Case study: a minibinder on the exposed strand and neighbouring helix of a Paenibacillus metallophosphoesterase

The surface covered by this binder is mostly greasy, with a charged patch at one end. It belongs to a metallophosphoesterase from Paenibacillus, and the chain shown may be one domain of the whole protein. The binder is a minibinder of 80 residues.

Target sequence: MKRTIMISDIHGCIDQLNQMLHCIKFNSIDDQLILLGDYVDRGPNSKAVVDKVIELVSMHNAIALRGNHDQRLVDLINNDSALIRSKFIEHGGIQTLQSYCDINNMNNEISDEILNQAKDTIKTFLVIT

Starting binder: DEEDEFDLDGGKIDIKFLEDHDDIAFFIIGSDDEEDIKEVVKQAKKFLKKRNDKKSKLNRVYTYNKKKGKYVPTDIIPYN

This is the structural model for those sequences.
């Protein structure tokens, strides 16, 4: 194994992640990839990033750690409260829910219906840890 | 090979530097905020310390600069 590559703060930027891996000629045989967290929130496609991280861990020997944004998503799923929803929204979490729920018209609010729809899909995120 | 010229340092990364096994290439993709950069560099150093890795050098840190539309090297010095 010749190279160690660290990546962090992807924040839903799936195109930039894929482009970077291509440009450095990432090779899971010769490379150790270490993902330092903050995969979700703010950016355009948190679900796609999470799906890619799961693939990199399961099929390409990557190590994936949780960041603060990822932990807030876990907390929302496990311990939903008004305070937890508020913190999640404050840190760009609406875009994360949009990527999982295919919702075209969110108004910066988390309804119980949206959260329940997202919980079943987001549970795959808990496997990364 | 046109995709190999994608903008990671004004358009190119020298593959020879990426092949040095003592040097870590670190890419901060979705943030150029100084405090975020400091925090994740600290996390990277903590990870290396936890693994008792004294050989690896974290001297190739790149951040995405939105103003330039490309990755640039960072000179931000993190705190413990």
């Amino acid at each position: 194994m010749k190279r160690t590559i660290m990546i962090s703060d992807i924040h839903g930027c799936i195109d930039q992640l894929n482009q970077m891996l291509h440009c450095i000629k990432f090779n899971s045989i010769d490379d150790q990839l270490i993902l330092l967290g903050d995969y979700v929130d703010r950016g355009p496609n948190s679900k796609a990033v999470v799906d890619k991280v799961i693939e990199l861990v399961s099929m390409h020997n990557a190590i994936a750690l949780r960041g603060n944004h990822d932990q807030r998503l876990v907390d929302l799923i496990n311990n939903d409260s008004a305070l937890i929803r508020s913190k999640f929204i404050e840190h760009g979490g609406i875009q994360t829910l949009q990527s999982y729920c295919d919702i075209n018209n969110m108004n910066n609010e988390i309804s119980d219906e949206i959260l329940n729809q997202a919980k079943d899909t987001i549970k795959t995120f808990l496997v990364i840890t | 090979d046109e995709e190999d010229e994608f903008d990671l340092d004004g358009g190119k990364i020298d593959i020879k530097f990426l092949e040095d096994h003592d040097d870590i290439a670190f890419f901060i993709i979705g943030s150029d905020d100084e405090e975020d950069i400091k925090e994740v560099v600290k996390q990277a150093k903590k990870f290396l310390k936890k693994r008792n890795d004294k050989k690896s050098k974290l001297n190739r840190v790149y951040t995405y600069n939105k103003k330039k539309g490309k990755y640039v090297p960072t000179d931000i010095i993190p705190y413990n």

On the target, the strand from R3 to S8 forms the middle of the site. M6 is its most widely shared contact, flanked by I5, I7, I34, I63 and L65. Beside it lies a helical face with Q16, L17, M20, C23 and I24. At the far end, acidic D9 and basic R42 supply the charge.

The binder lays its own strand, residues 24 to 29, against the target strand, with backbone hydrogen bonds from A25, F27 and I29. Its first helix places V40, A44, F47 and L48 over the greasy centre, while D36 reaches the charged end. Every structure and every effect on binding described here was computed by a predictive model; none was measured at the bench. The starting design served as the first reference.

The first variant carried F27->I. In the binder's strand, F27 packed against the target's I5, M20 and I24, and its backbone bonded to M6 and S8. For this variant, the interface with the target was predicted to bind far worse, so the reference stayed as it was. I27 kept the backbone bonds but packed only against M20, and the neighbouring F26 lost I7. The smaller, non-aromatic side chain probably covered less of the greasy surface.

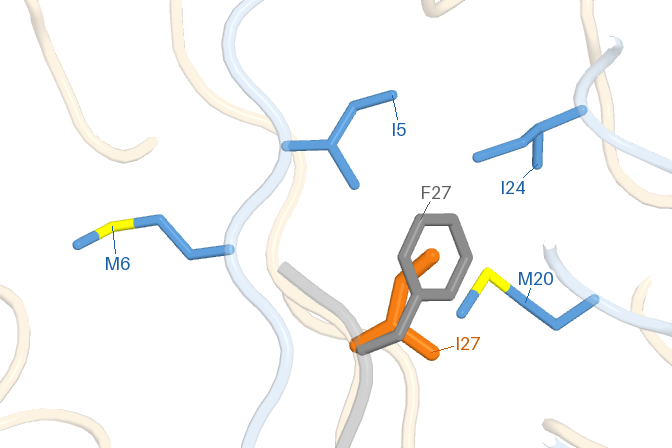
F27->I, with the old side chain in gray, the new one in orange and the target's I5, M6, M20 and I24 in blue. Only one of the repeated predictions is pictured each time, with dashes for its possible hydrogen bonds; the text goes by what most predictions agree on, which may be fewer bonds.

The next variant combined F6->L, F27->Y and A44->P. F6, in a loop, only grazed the target's C23; F27 made the contacts already described; A44, on the first helix, sat against M6. A quick pass on the three mutations: together they seemed, in the prediction, to hurt binding badly. The reference was kept. The model no longer placed any of the three residues with confidence. Proline commonly disturbs helices, which may have contributed, but the trial cannot separate the mutations.

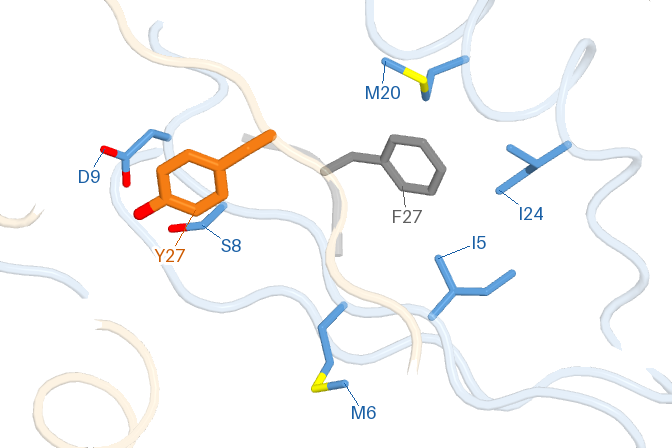
F27->Y, shown with the target's I5, M6, S8, D9, M20 and I24.

D23->E was tried alone. D23, at the start of the binder's strand, had only a marginal contact with the target's T4. Following this mutation, the complex with the target was predicted to be less stable, and the reference did not change. E23 had no lasting contact with the target, and the binder's D36 lost its salt bridge with R42. The charge at position 23 was the same, so the lost salt bridge is the likelier clue, though not a proven cause.

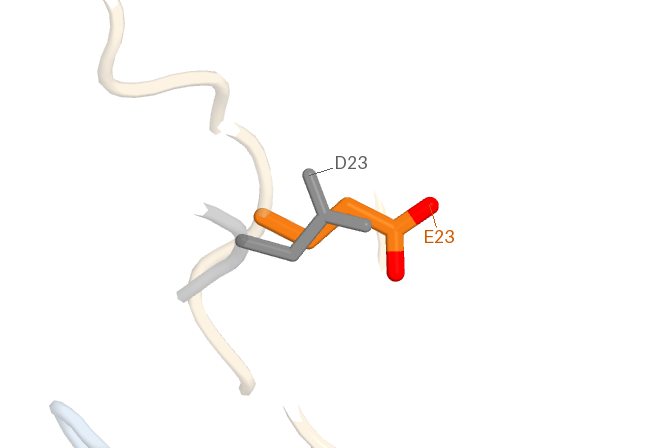
D23->E, with no target residue close enough to be drawn.

Another variant joined D4->L, L18->Y and I24->Y. D4, in a loop, had no steady partner; L18, also in a loop, packed on the target's R3 and I24; the binder's own I24 packed on T4 and M6. D4->L, L18->Y and I24->Y: as a set, a much worse binder by prediction. The reference was retained. L4 now reached R3, Y24 kept T4 and M6, and Y18 lost its contacts. Elsewhere F6 gained the target's I24 and F17 gained R3. These contacts do not account for so large a fall.

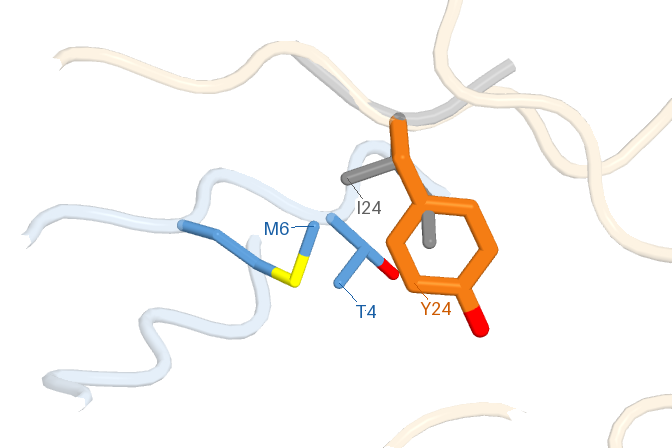
I24->Y, shown with the target's T4 and M6.

A44->V then tested the first helix by itself. The small A44 lay against the target's M6. For the binder in complex with the target, this variant was predicted to be a strongly affinity-reducing change, and the reference stood. V44 could not be placed with confidence. Valine is bulkier than alanine, so crowding between helix and target is a plausible reason.

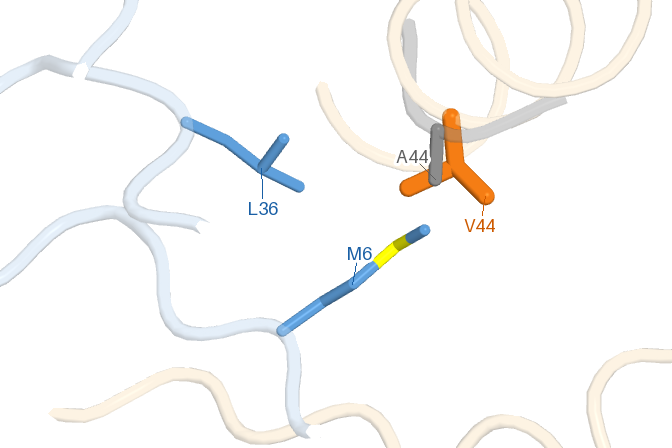
A44->V, shown with the target's M6 and L36.

F27->L returned to the central strand, where F27 still held I5, M20 and I24 and bonded through its backbone to M6 and S8. For this variant, the interface was predicted to bind worse, and the reference was unchanged. L27 made only slight contact with M6, and F26 lost I7 and S8. There were gains elsewhere: I13 reached M20, I15 reached C23, and E19 formed a salt bridge with K25. They evidently did not compensate, perhaps because leucine lacks the broad aromatic face of phenylalanine.

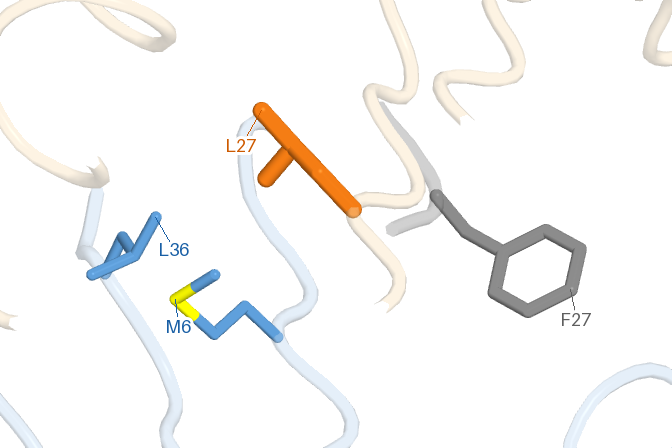
F27->L, with the old binder laid onto the new pose and the target's M6 and L36 drawn.

A further variant combined D36->E, F47->Y and Y71->F. On the first helix, D36 paired with the target's R42 despite lying near the like-charged D9, and F47 packed on M6, I34, I63 and L65. Y71, on the binder's third strand, lightly touched Q16. A quick pass on the trio: it seemed, in the prediction, to help binding, and this variant became the reference. E36 kept the salt bridge, Y47 held I34 and L65, F71 packed on Q16 and M20, and H21 gained M1. Removing a polar hydroxyl at 71 may suit greasy M20, but the gain cannot be assigned to any one mutation.

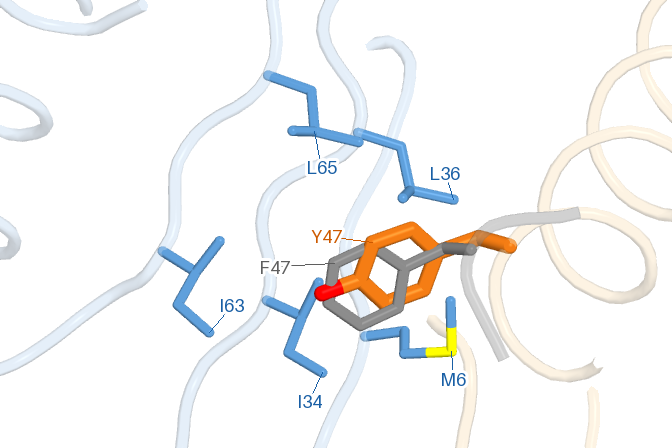
F47->Y, shown with the target's M6, I34, L36, I63 and L65.

On this reference, F27->I was combined with I28->A and G30->A. F27 made its usual contacts, I28 touched S8 and D9 lightly, and G30, in the loop after the strand, bonded to D9 through its backbone. Following these mutations, the complex was predicted to be far less stable, and the reference was kept. None of the new residues was placed with confidence. Loss of side-chain bulk at 27 and 28 is a reasonable suspicion, but the trial does not apportion the harm.

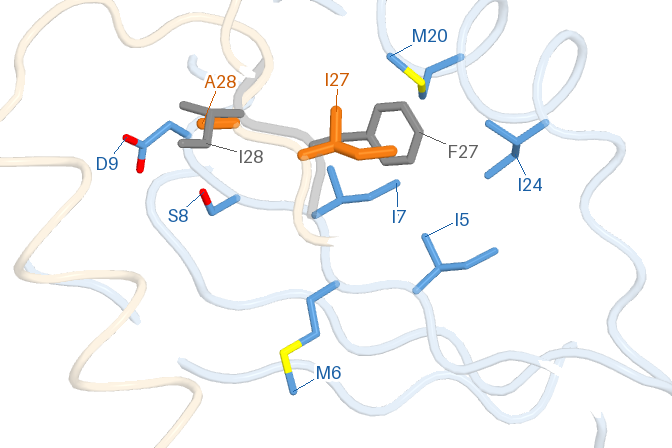
F27->I and I28->A, shown with the target's I5, M6, I7, S8, D9, M20 and I24.

Next came H21->W, Y64->N and F71->I. H21, in a loop, packed on the target's M1; Y64, on the second strand, packed on Q16; F71 packed on Q16 and M20. H21->W, Y64->N and F71->I: together, a much worse binder by prediction. The reference remained. W21 found R3 and I5, but N64 and I71 had no steady contact. Losing two aromatic side chains beside Q16 may have mattered, though the mutations were not separated.

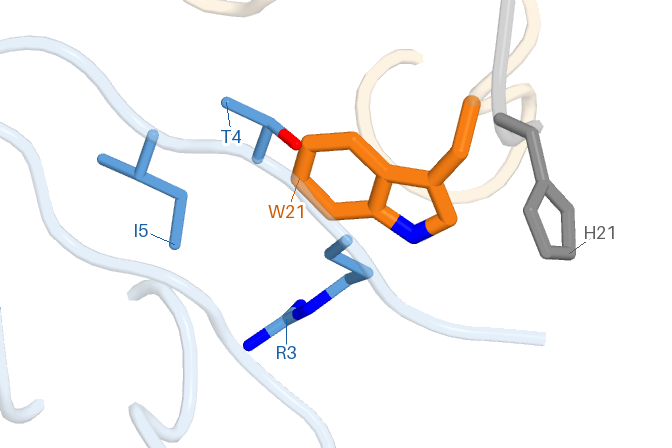
H21->W, with the old binder laid onto the new pose and the target's R3, T4 and I5 drawn.

F27->I was then repeated alone on the current reference, where F27 again packed on I5, M20 and I24 and kept its backbone bonds. In complex with the target, this variant was predicted to be an affinity-reducing change, and the reference was not replaced. I27 retained the backbone bonds and M20 but lost I5 and I24, while H21 lost M1. As on the starting design, the likely reason is the smaller greasy surface of isoleucine.

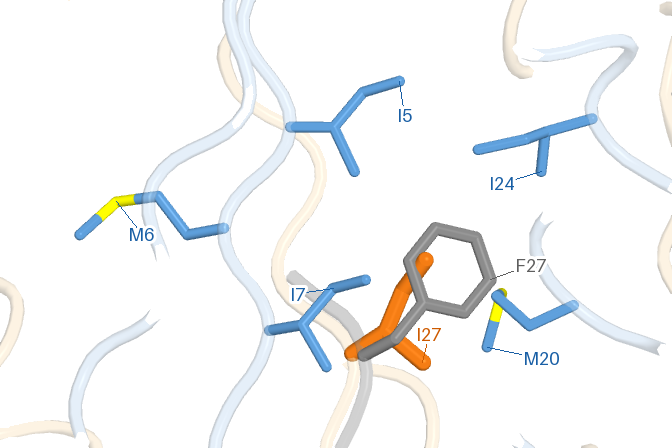
F27->I on the later reference, shown with the target's I5, M6, I7, M20 and I24.

F27->Y was also tested alone, changing the same aromatic residue against I5, M20 and I24. For this variant, the interface was predicted to bind worse, and the reference held. Y27 kept all of its predecessor's packing and backbone bonds; the losses were L8 from C23 and H21 from M1. Tyrosine's added hydroxyl may be poorly suited to such greasy surroundings.

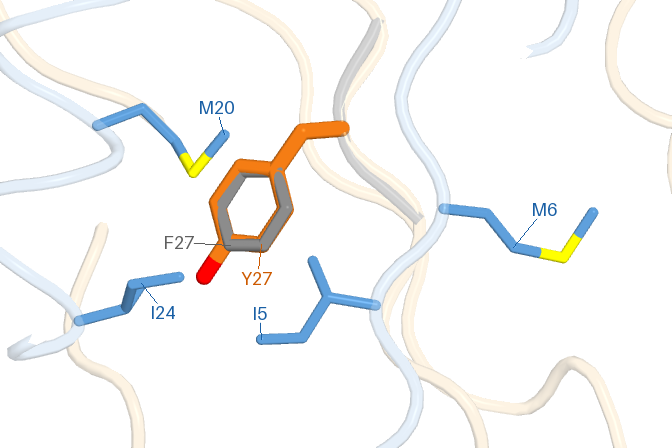
F27->Y alone, shown with the target's I5, M6, M20 and I24.

F26->L addressed the neighbouring strand residue. F26 packed on the target's M6, I7, S8 and L36. A quick pass on this mutation: it seemed, in the prediction, to help binding, and the variant became the new reference. L26 kept M6 and I7 but gave up S8 and L36, while Y47 regained M6. Leucine is still greasy enough for M6 and I7, but the contacts do not fully explain the improvement.

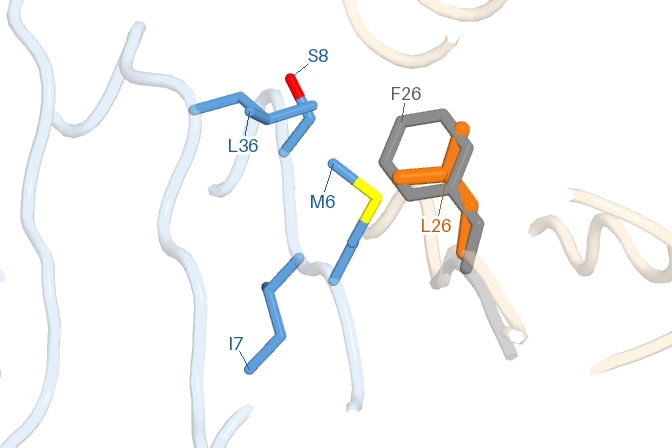
F26->L, shown with the target's M6, I7, S8 and L36.

G30->A was tried alone, at the loop glycine whose backbone bonded to the target's D9. Following this mutation, the complex was predicted to be about equally stable, and the reference was left in place. A30 kept the backbone bond and added packing on H11, while I29 lost L17. The small methyl group was apparently tolerated.

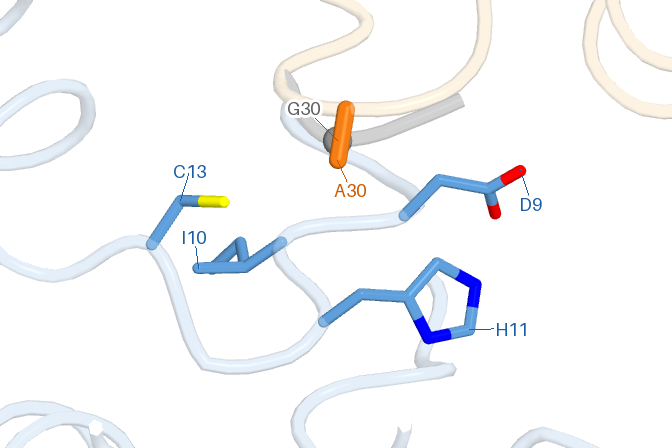
G30->A, shown with the target's D9, I10, H11 and C13.

I13->L, D14->L and D32->E were combined at loop positions that had no steady contact with the target. I13->L, D14->L and D32->E: essentially no change in binding, by prediction, and the reference remained. L14 now packed on the target's I24, but L18 lost that same residue; L13 and E32 still had no lasting partner. One greasy contact seems to have replaced another.

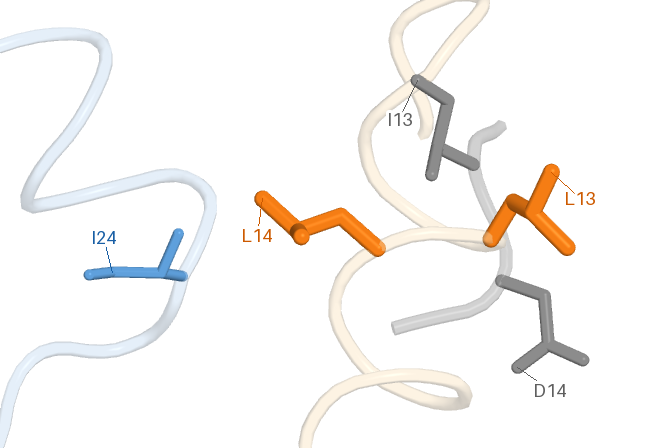
I13->L and D14->L, with the old binder laid onto the new pose and the target's I24 drawn.

S31->N changed a loop residue that packed on the target's D9 and hydrogen-bonded to it. In complex with the target, this variant was predicted to be a nearly affinity-neutral change, and the reference stood. N31 kept both interactions, as might be expected when one small polar side chain replaces another.

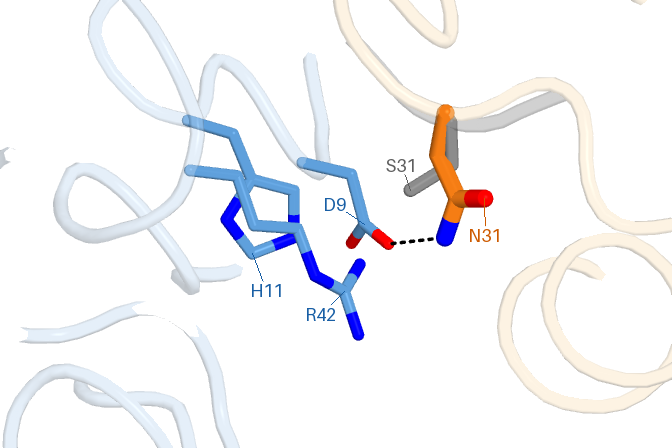
S31->N, shown with the target's D9, H11 and R42.

L8->V, L26->M and F71->Y were made together. L8, in a loop, packed on C23; L26 on M6 and I7; F71 on Q16 and M20. For this variant, the interface was predicted to bind far worse, and the reference was retained. The whole pose shifted. M26 held I7 and reached M20, but V8 and Y71 lost steady contact, L18 lost R3 and Y47 lost M6. With so much moving at once, no single mutation can be blamed.

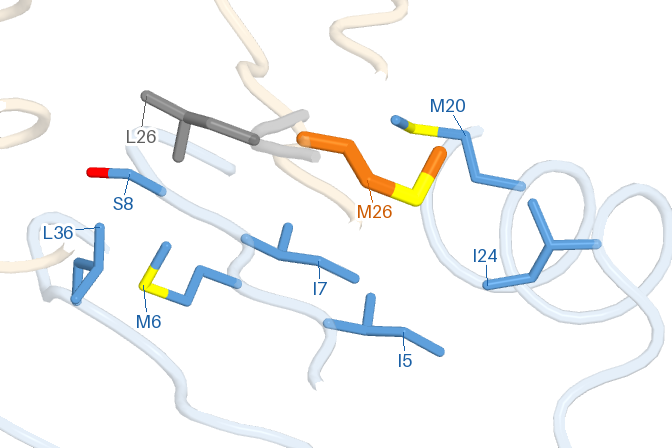
L26->M, shown with the target's I5, M6, I7, S8, M20, I24 and L36.

G69->D came next, on the third strand, where the backbone of G69 bonded to the target's Q19. A quick pass on this mutation: it seemed roughly binding-neutral in the prediction, and the reference did not change. D69 made the same bond, again through its backbone, which probably explains why the new side chain mattered little.

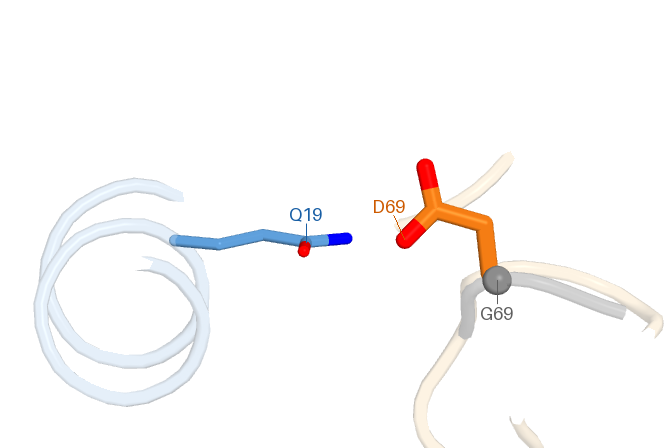
G69->D, shown with the target's Q19.

E36->D, L48->F and Y64->G formed another combined variant. E36 paired with R42 close to D9, L48 packed on M6, and Y64 packed on Q16. Following these mutations, the complex was predicted to be far less stable, and the reference was kept. D36 preserved the salt bridge and F48 still packed on M6, but G64 had no steady contact and L18 lost R3. Glycine offers no side chain to cover Q16, a possible contributor that was not isolated.

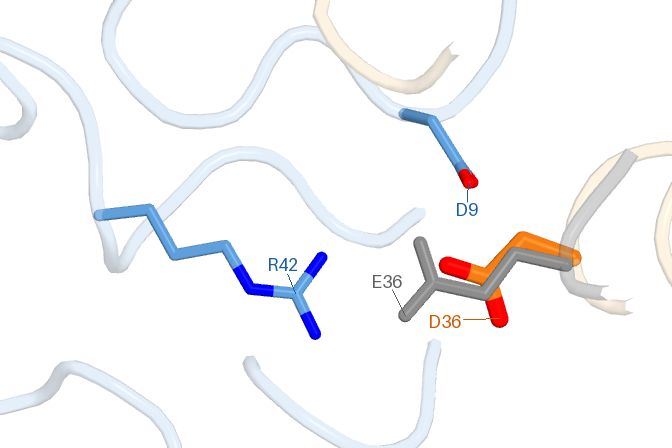
E36->D, shown with the target's D9 and R42.

L18->V was tested alone. This loop residue packed on the target's R3 and I24. L18->V: about no change in binding, by prediction, so the reference stayed. V18 had no steady contact, which suggests that the packing of L18 contributed little to the predicted affinity.

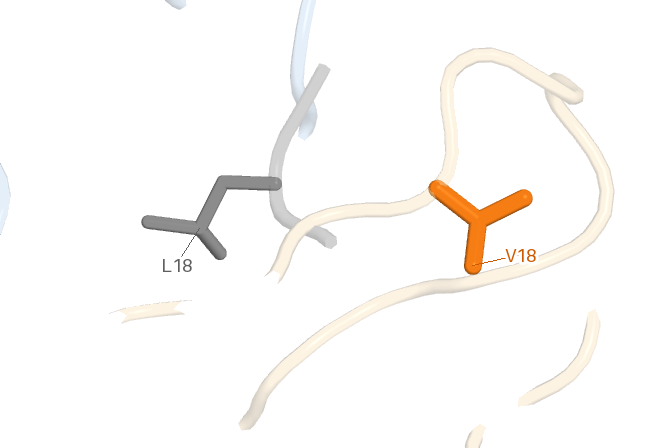
L18->V, with the old binder laid onto the new pose and no target residue close enough to be drawn.

The best design overall was therefore the F26->L variant, which also carried D36->E, F47->Y and Y71->F. It was predicted to bind better than the starting design. Whether it binds in reality is unknown.

Final binder: DEEDEFDLDGGKIDIKFLEDHDDIALFIIGSDDEEEIKEVVKQAKKYLKKRNDKKSKLNRVYTYNKKKGKFVPTDIIPYN

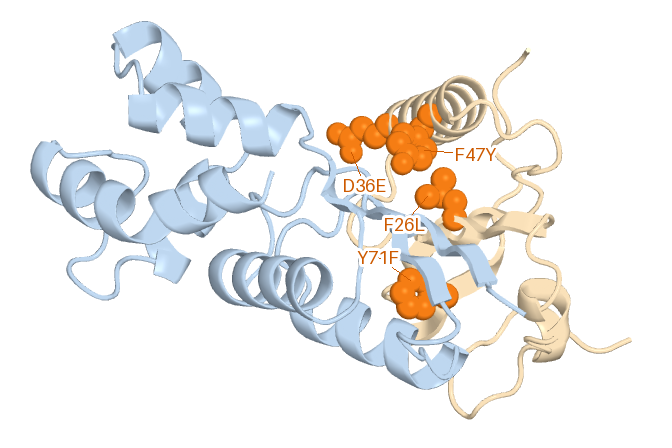
The whole final complex, with the target in pale blue, the binder in pale orange and the side chains that differ from the start as orange spheres.

For this target, the predictions favor a binder strand paired with the target strand through its backbone, with greasy side chains around M6. Position 27 wants phenylalanine: isoleucine, leucine and tyrosine each did worse there alone. Position 26 favors leucine over phenylalanine. On the helix, position 44 should stay small, since valine alone was predicted to be very harmful. An acid at 36 can pair with R42, and both aspartate and glutamate did so. Tyrosine at 47 and phenylalanine at 71 arrived together in an improved variant, so their separate worth is unproven. Aromatic residues at 64 and 71 cover Q16, and 71 also covers M20; replacements that lost these contacts appeared only in poor combinations, so caution is wise but the blame is shared. Aspartate is preferred to glutamate at 23. Positions 18, 30, 31 and 69 tolerated the single changes tried and offer some freedom. Above all, the predictions advise against shrinking or adding polarity to the aromatic residue at 27, and against adding bulk at 44.